Designing a minibinder against chemosensory protein CSP1

A tyrosine sat in the middle of the binding site on the insect chemosensory protein CSP1, with leucine and isoleucine side chains nearby and glutamates, lysines and glutamines around them. Facing this mostly helical patch was a 71-residue minibinder of three helices. Every structure and outcome here came from prediction rather than measurement, so the effects on binding are at best plausible estimates.

The target sequence: MRLIFYSFLIYLAIADERYTTKYDNIDIDAVISTERLLQNYIKCLLDLVVCTEEGSELKKNMPDAIQNDCSKCSDKQKEGSDKLILYLINNKPEYWQLLEEKYDPTGENTKKFIEFKRMMTERTAMYATVSK

The starting binder: QQQQQQNAEKFRQAYAQIMKKLRQAPPEELKKIRRELVIAALKYGFDFEEQEEYKDEFYDVYDEVARRRAQ

Structure prediction before any mutation:
Amino acid sequence: MRLIFYSFLIYLAIADERYTTKYDNIDIDAVISTERLLQNYIKCLLDLVVCTEEGSELKKNMPDAIQNDCSKCSDKQKEGSDKLILYLINNKPEYWQLLEEKYDPTGENTKKFIEFKRMMTERTAMYATVSK
Amino acid sequence: QQQQQQNAEKFRQAYAQIMKKLRQAPPEELKKIRRELVIAALKYGFDFEEQEEYKDEFYDVYDEVARRRAQ
């Protein structure tokens, strides 16, 4: 019973190491649609400017968001990061290339992300074909 | 407004220097020079989607330099 209790406490302590949700109110759609806002976040992530408090939190979380499928993220943080990453890959590949060099230098996590999205598209196409 | 005009002029000056470097570069320096272009755009708030002619000109030269190695 004591060993089980200690194992439970260790599990809870690990779970408490998630990222803060203080900045979960960032409107990612507004950032994507506003080039000046997007550029400010990209510059922060690349160490080109002094980050805002929001930017500093994003930058602290960026390695995990890219390398570990955002395992320490809230659902809102993961949704926002996935939307931003997909937008950059499809619409601003030059920005993504710089971030990839810094945060995913092997390119392995970028490949996994793209492969996952392609699988989702193929699944949708497969359903459309069967329904015919 | 005045800050936007100053930044646009600073970007045009950086772009001109980057293009000069690009035209003289060996193929192995191409990725580094492309990185310099993107960093200059970020630094001065330049949006290639609003002025595609800069990107088109850069990549016309970029691709030409890359082809030197293939020939």
């Amino acid at each position: 019973m004591r060993l089980i209790f200690y194992s439970f406490l260790i599990y809870l302590a690990i779970a408490d190491e998630r990222y803060t949700t203080k900045y979960d109110n960032i409107d990612i759609d507004a950032v994507i649609s506003t080039e000046r806002l997007l550029q400010n976040y990209i510059k922060c992530l690349l160490d080109l400017v002094v980050c805002t408090e929001e930017g500093s939190e994003l930058k602290k979380n960026m390695p995990d968001a890219i390398q570990n499928d955002c395992s320490k993220c809230s659902d809102k943080q993961k949704e926002g990061s996935d939307k931003l990453i997909l937008y950059l890959i499809n619409n601003k590949p030059e920005y993504w290339q710089l971030l990839e060099e810094k945060y995913d230098p092997t390119g392995e996590n970028t490949k996994k992300f793209i492969e996952f999205k392609r699988m989702m598209t193929e699944r949708t196409a497969m359903y459309a074909t069967v329904s015919k | 407004q005045q800050q936007q005009q100053q930044n646009a002029e600073k970007f045009r000056q950086a772009y001109a220097q980057i293009m000069k470097k690009l035209r003289q570069a060996p193929p192995e320096e191409l990725k580094k020079i492309r990185r310099e272009l993107v960093i200059a755009a970020l630094k001065y708030g330049f949006d290639f989607e609003e002025q595609e002619e800069y990107k088109d000109e850069f990549y016309d030269v970029y691709d030409e330099v890359a082809r030197r190695r293939a020939q």

That tyrosine was the target's Y95. From the binder's second helix, V38 and L42 rested against it, while R34 and R35 reached the target's Q97 and E101. In the following loop, the binder's F46 met the target's Q39, and D47 paired with the target's K92 while lying close to the like-charged E35. A script chose the replacements, which always refer to binder residues. Each candidate was built from the incumbent, the best design so far, and compared with it.

The first candidate was R34W/I39V/F46H. R34 had been hydrogen bonded to the target's Q97, I39 had grazed the target's L48 and L98, and F46 had made a backbone hydrogen bond to its Q39. The result was a predicted loss. W34 lay against the target's E94 and Q97 without the hydrogen bond, V39 kept the same faint contacts, and H46 only brushed Q39. Giving up polar bonds at both ends of the interface may have cost more than the tryptophan's broad surface returned.

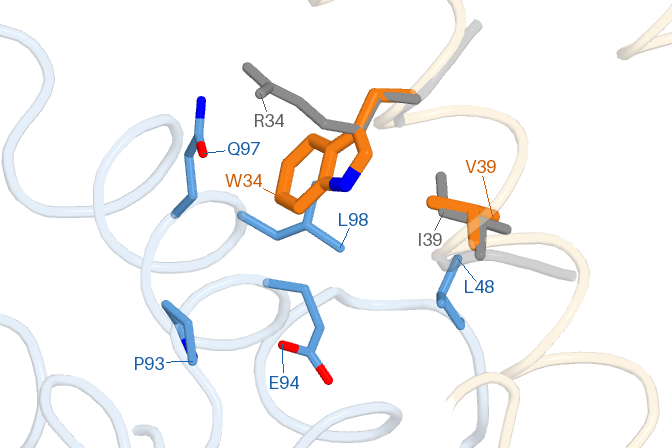
R34W and I39V near the target's L48, E94, Q97 and L98, with old side chains in gray, new ones in orange and target residues in blue. Dashes in these pictures mark polar contacts in a single prediction; some don't hold up in repeat predictions, and the text doesn't count them.

R35I/K43I put isoleucines in place of two positive residues. R35 had lain across the target's L98 and formed a salt bridge with E101, while the binder's K43 had only skimmed the target's own K43. This came out as a predicted loss, with no reliable placement of the binder. Arginine offers both a greasy stem for a leucine and a charged tip for a glutamate. Isoleucine can supply only the grease, which was a plausible source of the trouble.

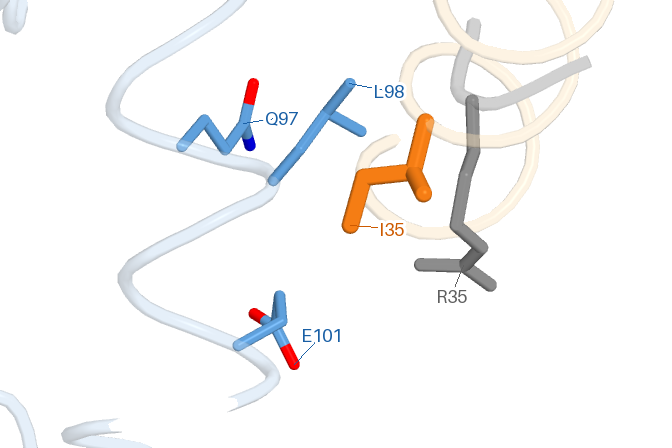
R35I beside the target's Q97, L98 and E101.

V38T/I39F/L42K changed the middle of the second helix. V38 had nestled against the target's E94, Y95 and L98, with I39 at the margin. L42 had fitted among the target's Q39, I42, K43 and Y95, and its backbone had hydrogen bonded to that K43. A large predicted loss followed, and the model could not settle on a pose. A hydroxyl and a charge had entered the most hydrophobic part of the interface, probably a poor place for either, though the bulkier F39 could also have contributed.

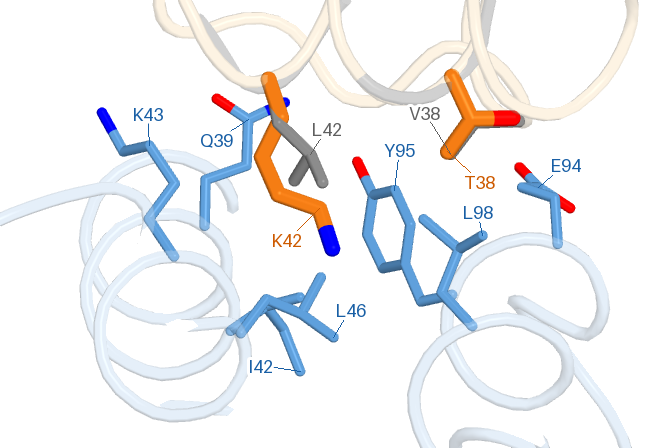
L42K and V38T laid onto the incumbent's pose, among the target's Q39, I42, K43, Y95 and L98.

Next came R35F/F46R/F48Y. It replaced the arginine that touched the target's L98 and E101, the loop residue bonded to its Q39, and F48, which had no lasting target contact. The predicted loss was large, and again no dependable pose emerged. Like isoleucine, phenylalanine at 35 could not pair with E101, but the two loop replacements made it impossible to assign the damage to that alone.

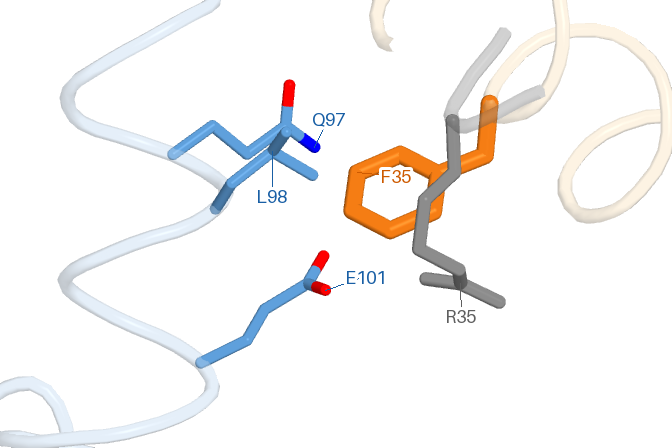
R35F laid onto the incumbent's pose, next to the target's Q97, L98 and E101.

Q4S/K43G/E49L involved more peripheral residues. Q4 had been clear of the target, the binder's K43 had made only its glancing contact, and E49 had just reached the target's N91 and K92. Predicted binding was essentially unchanged, so the incumbent stayed. S4 and G43 made no steady contact, while L49 settled against the target's E94 and Y95. The added packing brought no net benefit, although it might have been offset by glycine, which tends to weaken a helix.

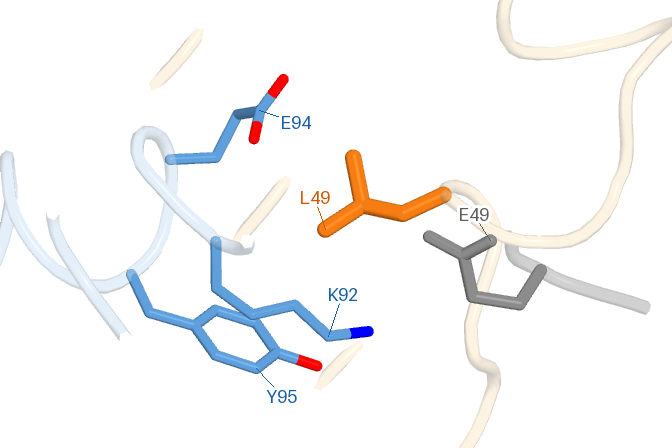
E49L near the target's K92, E94 and Y95, with the old binder laid onto the new pose.

Q4S/L42K combined the same replacement far from the interface with a change to the leucine seated between the target's Q39, I42, K43 and Y95. It produced a large predicted loss and no trustworthy pose. Since Q4S had just appeared in a neutral candidate, L42K was very likely responsible. A lysine here would have to bury its charge against hydrophobic side chains, right beside the target's positive K43.

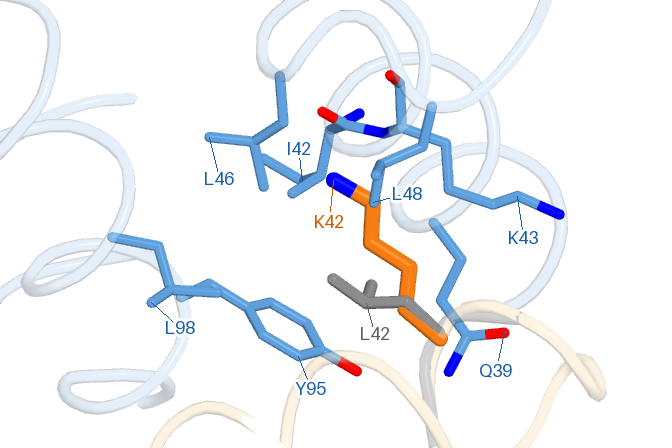
L42K laid onto the incumbent's pose, surrounded by the target's Q39, I42, K43, L46 and Y95.

V38F/L42R/F48W enlarged both residues that rested on the target's Y95, along with the noncontacting F48. Here too the predicted loss was large, and the binder's position became uncertain. Arginine presumably shared lysine's difficulty at 42, and a phenyl ring may have been too much for the space that V38 had filled.

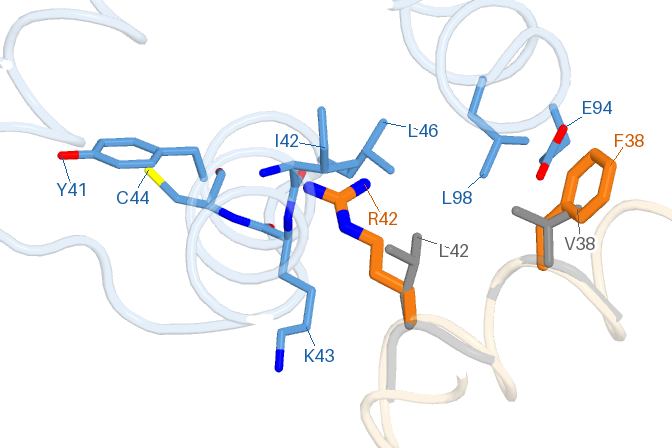
L42R and V38F laid onto the incumbent's pose, near the target's I42, K43, L46, E94 and L98.

L42D/D47R/F48E rearranged the charges. L42 had been packed near the target's K43, D47 had lain between its E35 and K92, and F48 had been out of contact. The model returned a large predicted loss, without a credible pose. Aspartate might seem a partner for K43, but it is short, costly to bury and unable to replace leucine's hydrophobic surface. D47R also removed the acid that had paired with K92, so there was more than one likely cause.

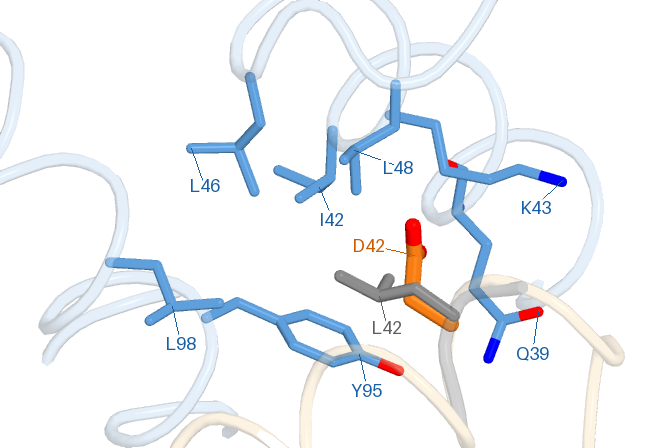
L42D laid onto the incumbent's pose, among the target's Q39, I42, K43, L46 and Y95.

A16E/D63E altered the first and third helices, at positions that had not engaged the target. There was no appreciable predicted change, and the incumbent was kept. Neither new glutamate reached the target. Elsewhere, the binder's D47 and E49 came close to the target's like-charged E94, with E49 packing against it, at no evident net cost.

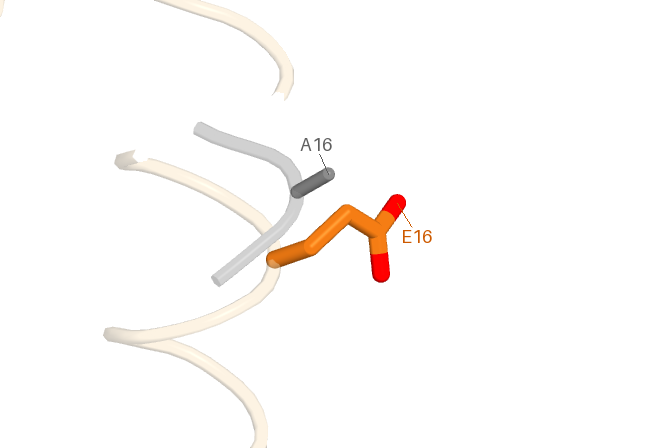
A16E, with no target residue close enough to be drawn.

In Q1S/F46I/K55R, only F46 had been in steady contact, through its backbone bond to the target's Q39. Q1 sat at the start of the chain and K55 in the third helix. This candidate gave a predicted gain and became the incumbent. I46 kept the backbone bond, S1 remained free, and R55 formed a salt bridge with the target's E94, although the binder's E49 also drew near that glutamate. Arginine's longer reach and broad charged tip may have helped, but its effect was not separated from that of I46.

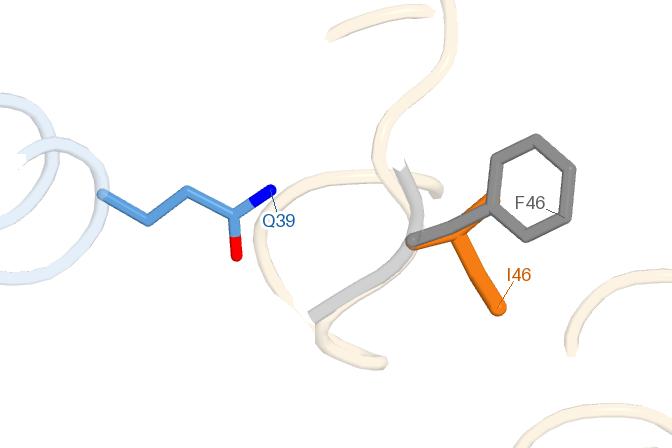
F46I beside the target's Q39.

E49D/Y59H was built on that design. There, E49 had leaned on the target's K92 while lying close to the negative E94, and Y59 had hydrogen bonded to E94. Another predicted gain resulted, and both replacements were carried forward. D49 formed a salt bridge with K92 and no longer crowded E94, while H59 had no steady contact. Shortening the acid by one carbon seemed to turn a repulsion into an attraction, a reasonable explanation even though Y59H came with it.

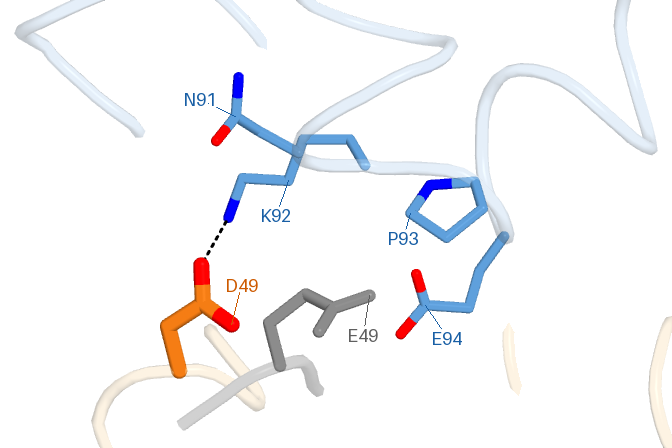
E49D near the target's N91, K92, P93 and E94.

L42F/G45E/I46L changed the leucine against the target's I42 and Y95, a loop glycine that grazed its Q39, and the isoleucine whose backbone bonded to Q39. The outcome was a large predicted loss, with no convincing pose. Phenylalanine is hydrophobic, so position 42 may have demanded leucine's size and shape as well as its lack of charge. Alternatively, removing the glycine could have strained the turn out of the helix.

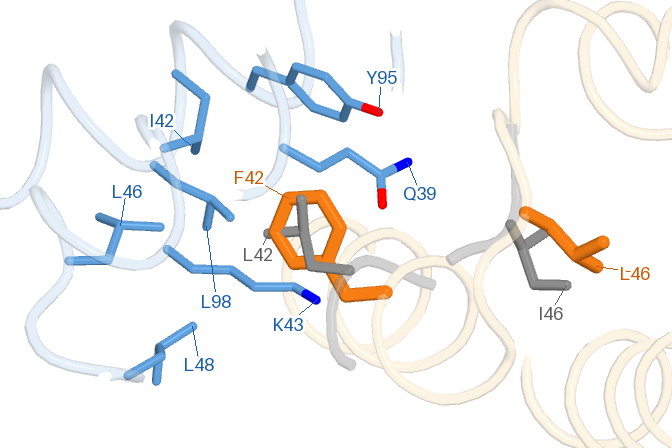
L42F and I46L with the target's Q39, I42, K43, L46 and Y95.

Q24A/D60R replaced residues in the first and third helices that had no regular contact with the target. It registered a predicted loss. The new side chains made no contact either, but the salt bridge from the binder's R55 to the target's E94 disappeared. Reversing a charge on the same helix might have disturbed R55, though the contacts showed no direct cause.

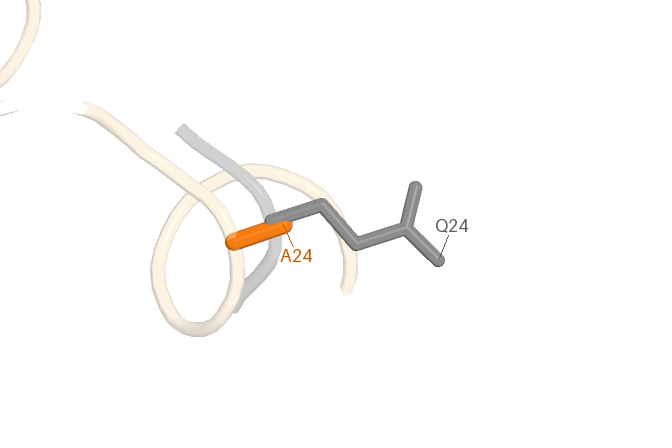
Q24A, with no target residue within drawing range.

Before I39V/G45W/F48R, the incumbent's I39 had packed against the target's L48, G45 had brushed its Q39, and F48 had lightly touched its E94. The candidate suffered a large predicted loss. V39 still met L48, W45 spread over the target's R36, Q39 and N40, and R48 formed a salt bridge with E94. However, the binder shifted and R55 lost its own bridge to E94. A bulky ring in place of glycine may have pushed the binder out of position, and the new contacts did not compensate.

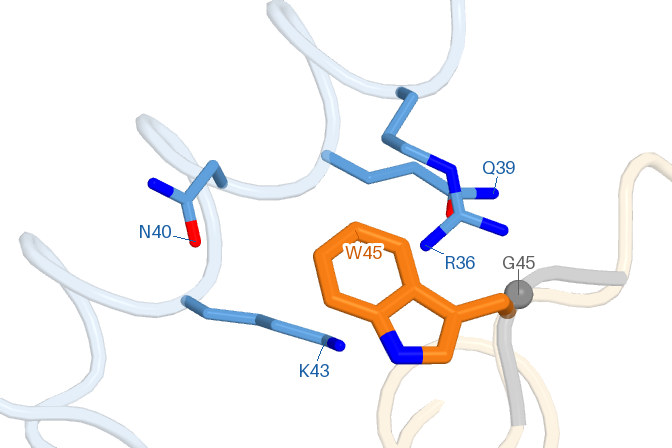
G45W with the target's R36, Q39, N40 and K43.

A8L/L37F/F48L swapped hydrophobic residues in the first helix, the second helix and the loop. Only F48 had touched the target, and only faintly, at E94. A predicted gain made this the new incumbent. None of the new side chains held a target contact, but the binder's H59 now hydrogen bonded to E94, and the R55 salt bridge was gone. Better packing within the binder was one possibility, as the contacts did not clearly explain the gain.

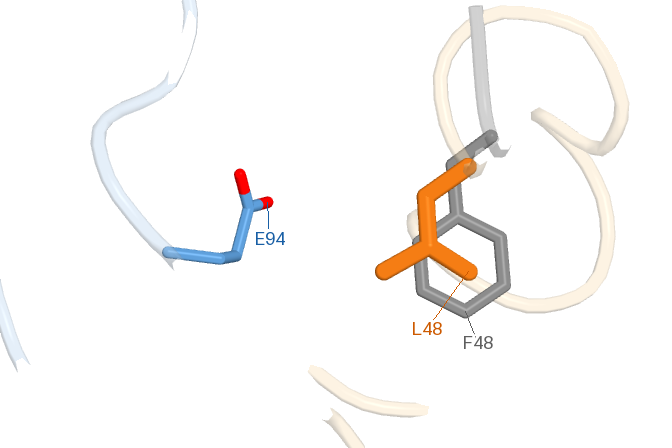
F48L near the target's E94.

K31I/R35Q/I46V replaced a lysine that just reached the target's E101, the arginine that spanned its L98 and E101, and the isoleucine bonded to its Q39. The prediction was a loss. Q35 still lay on L98 and V46 kept the backbone bond, but the salt bridge vanished, I31 made no contact, and the binder's R34 stopped packing against the target's Q97. Leaving E101 without a positive partner was the likeliest reason, consistent with the isoleucine and phenylalanine candidates at 35.

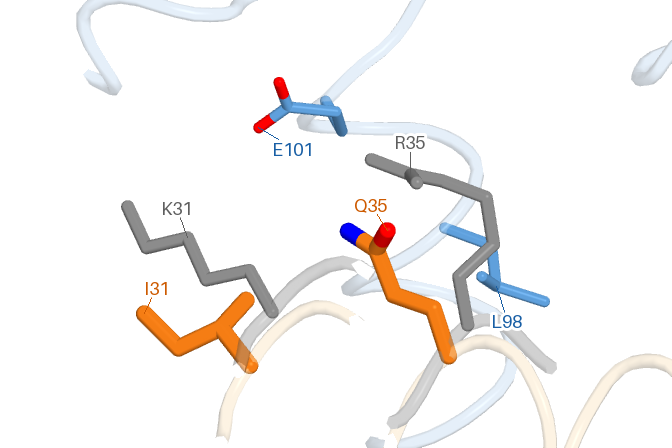
R35Q and K31I beside the target's L98 and E101.

The best design overall therefore carried Q1S/A8L/L37F/F46I/F48L/E49D/K55R/Y59H. It showed a large predicted gain over the start, with a confidently modelled interface.

Its sequence: SQQQQQNLEKFRQAYAQIMKKLRQAPPEELKKIRREFVIAALKYGIDLDEQEEYRDEFHDVYDEVARRRAQ

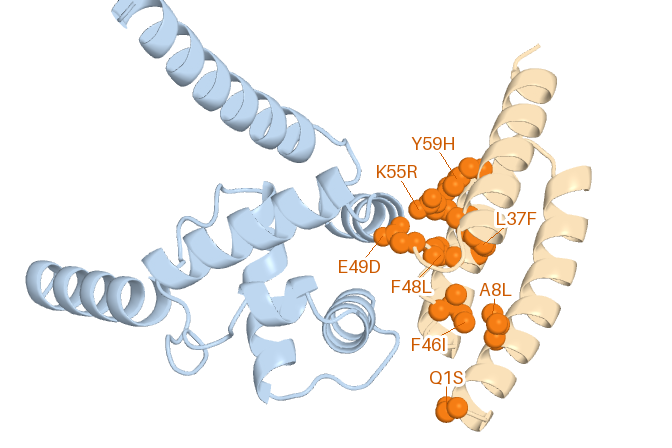
The whole final complex, with the target in pale blue, the binder in pale orange and the side chains that differ from the start as orange spheres.

The predictions favored a compact hydrophobic center, with the binder's V38 against the target's Y95 and L98, I39 against its L48, and L42 between its I42 and Y95. Leucine at 42 had the strongest support, since every candidate with a charged or aromatic residue there was a large predicted loss. Around that center they favored arginine at 35 for the target's L98 and E101, arginine at 34 for a hydrogen bond to Q97, a backbone bond from I46 to Q39, and aspartates at 47 and 49 for K92. The target's E94 had a polar partner in each improved design that gained a contact there, first R55 and later H59.

The things to avoid, by the same predictions, were charge or extra bulk at 42, polar or large side chains at 38, an uncharged residue at 35, and replacing the glycine at 45. Most of these preferences came from combined replacements, so they were firmer as a pattern than as rules for single positions.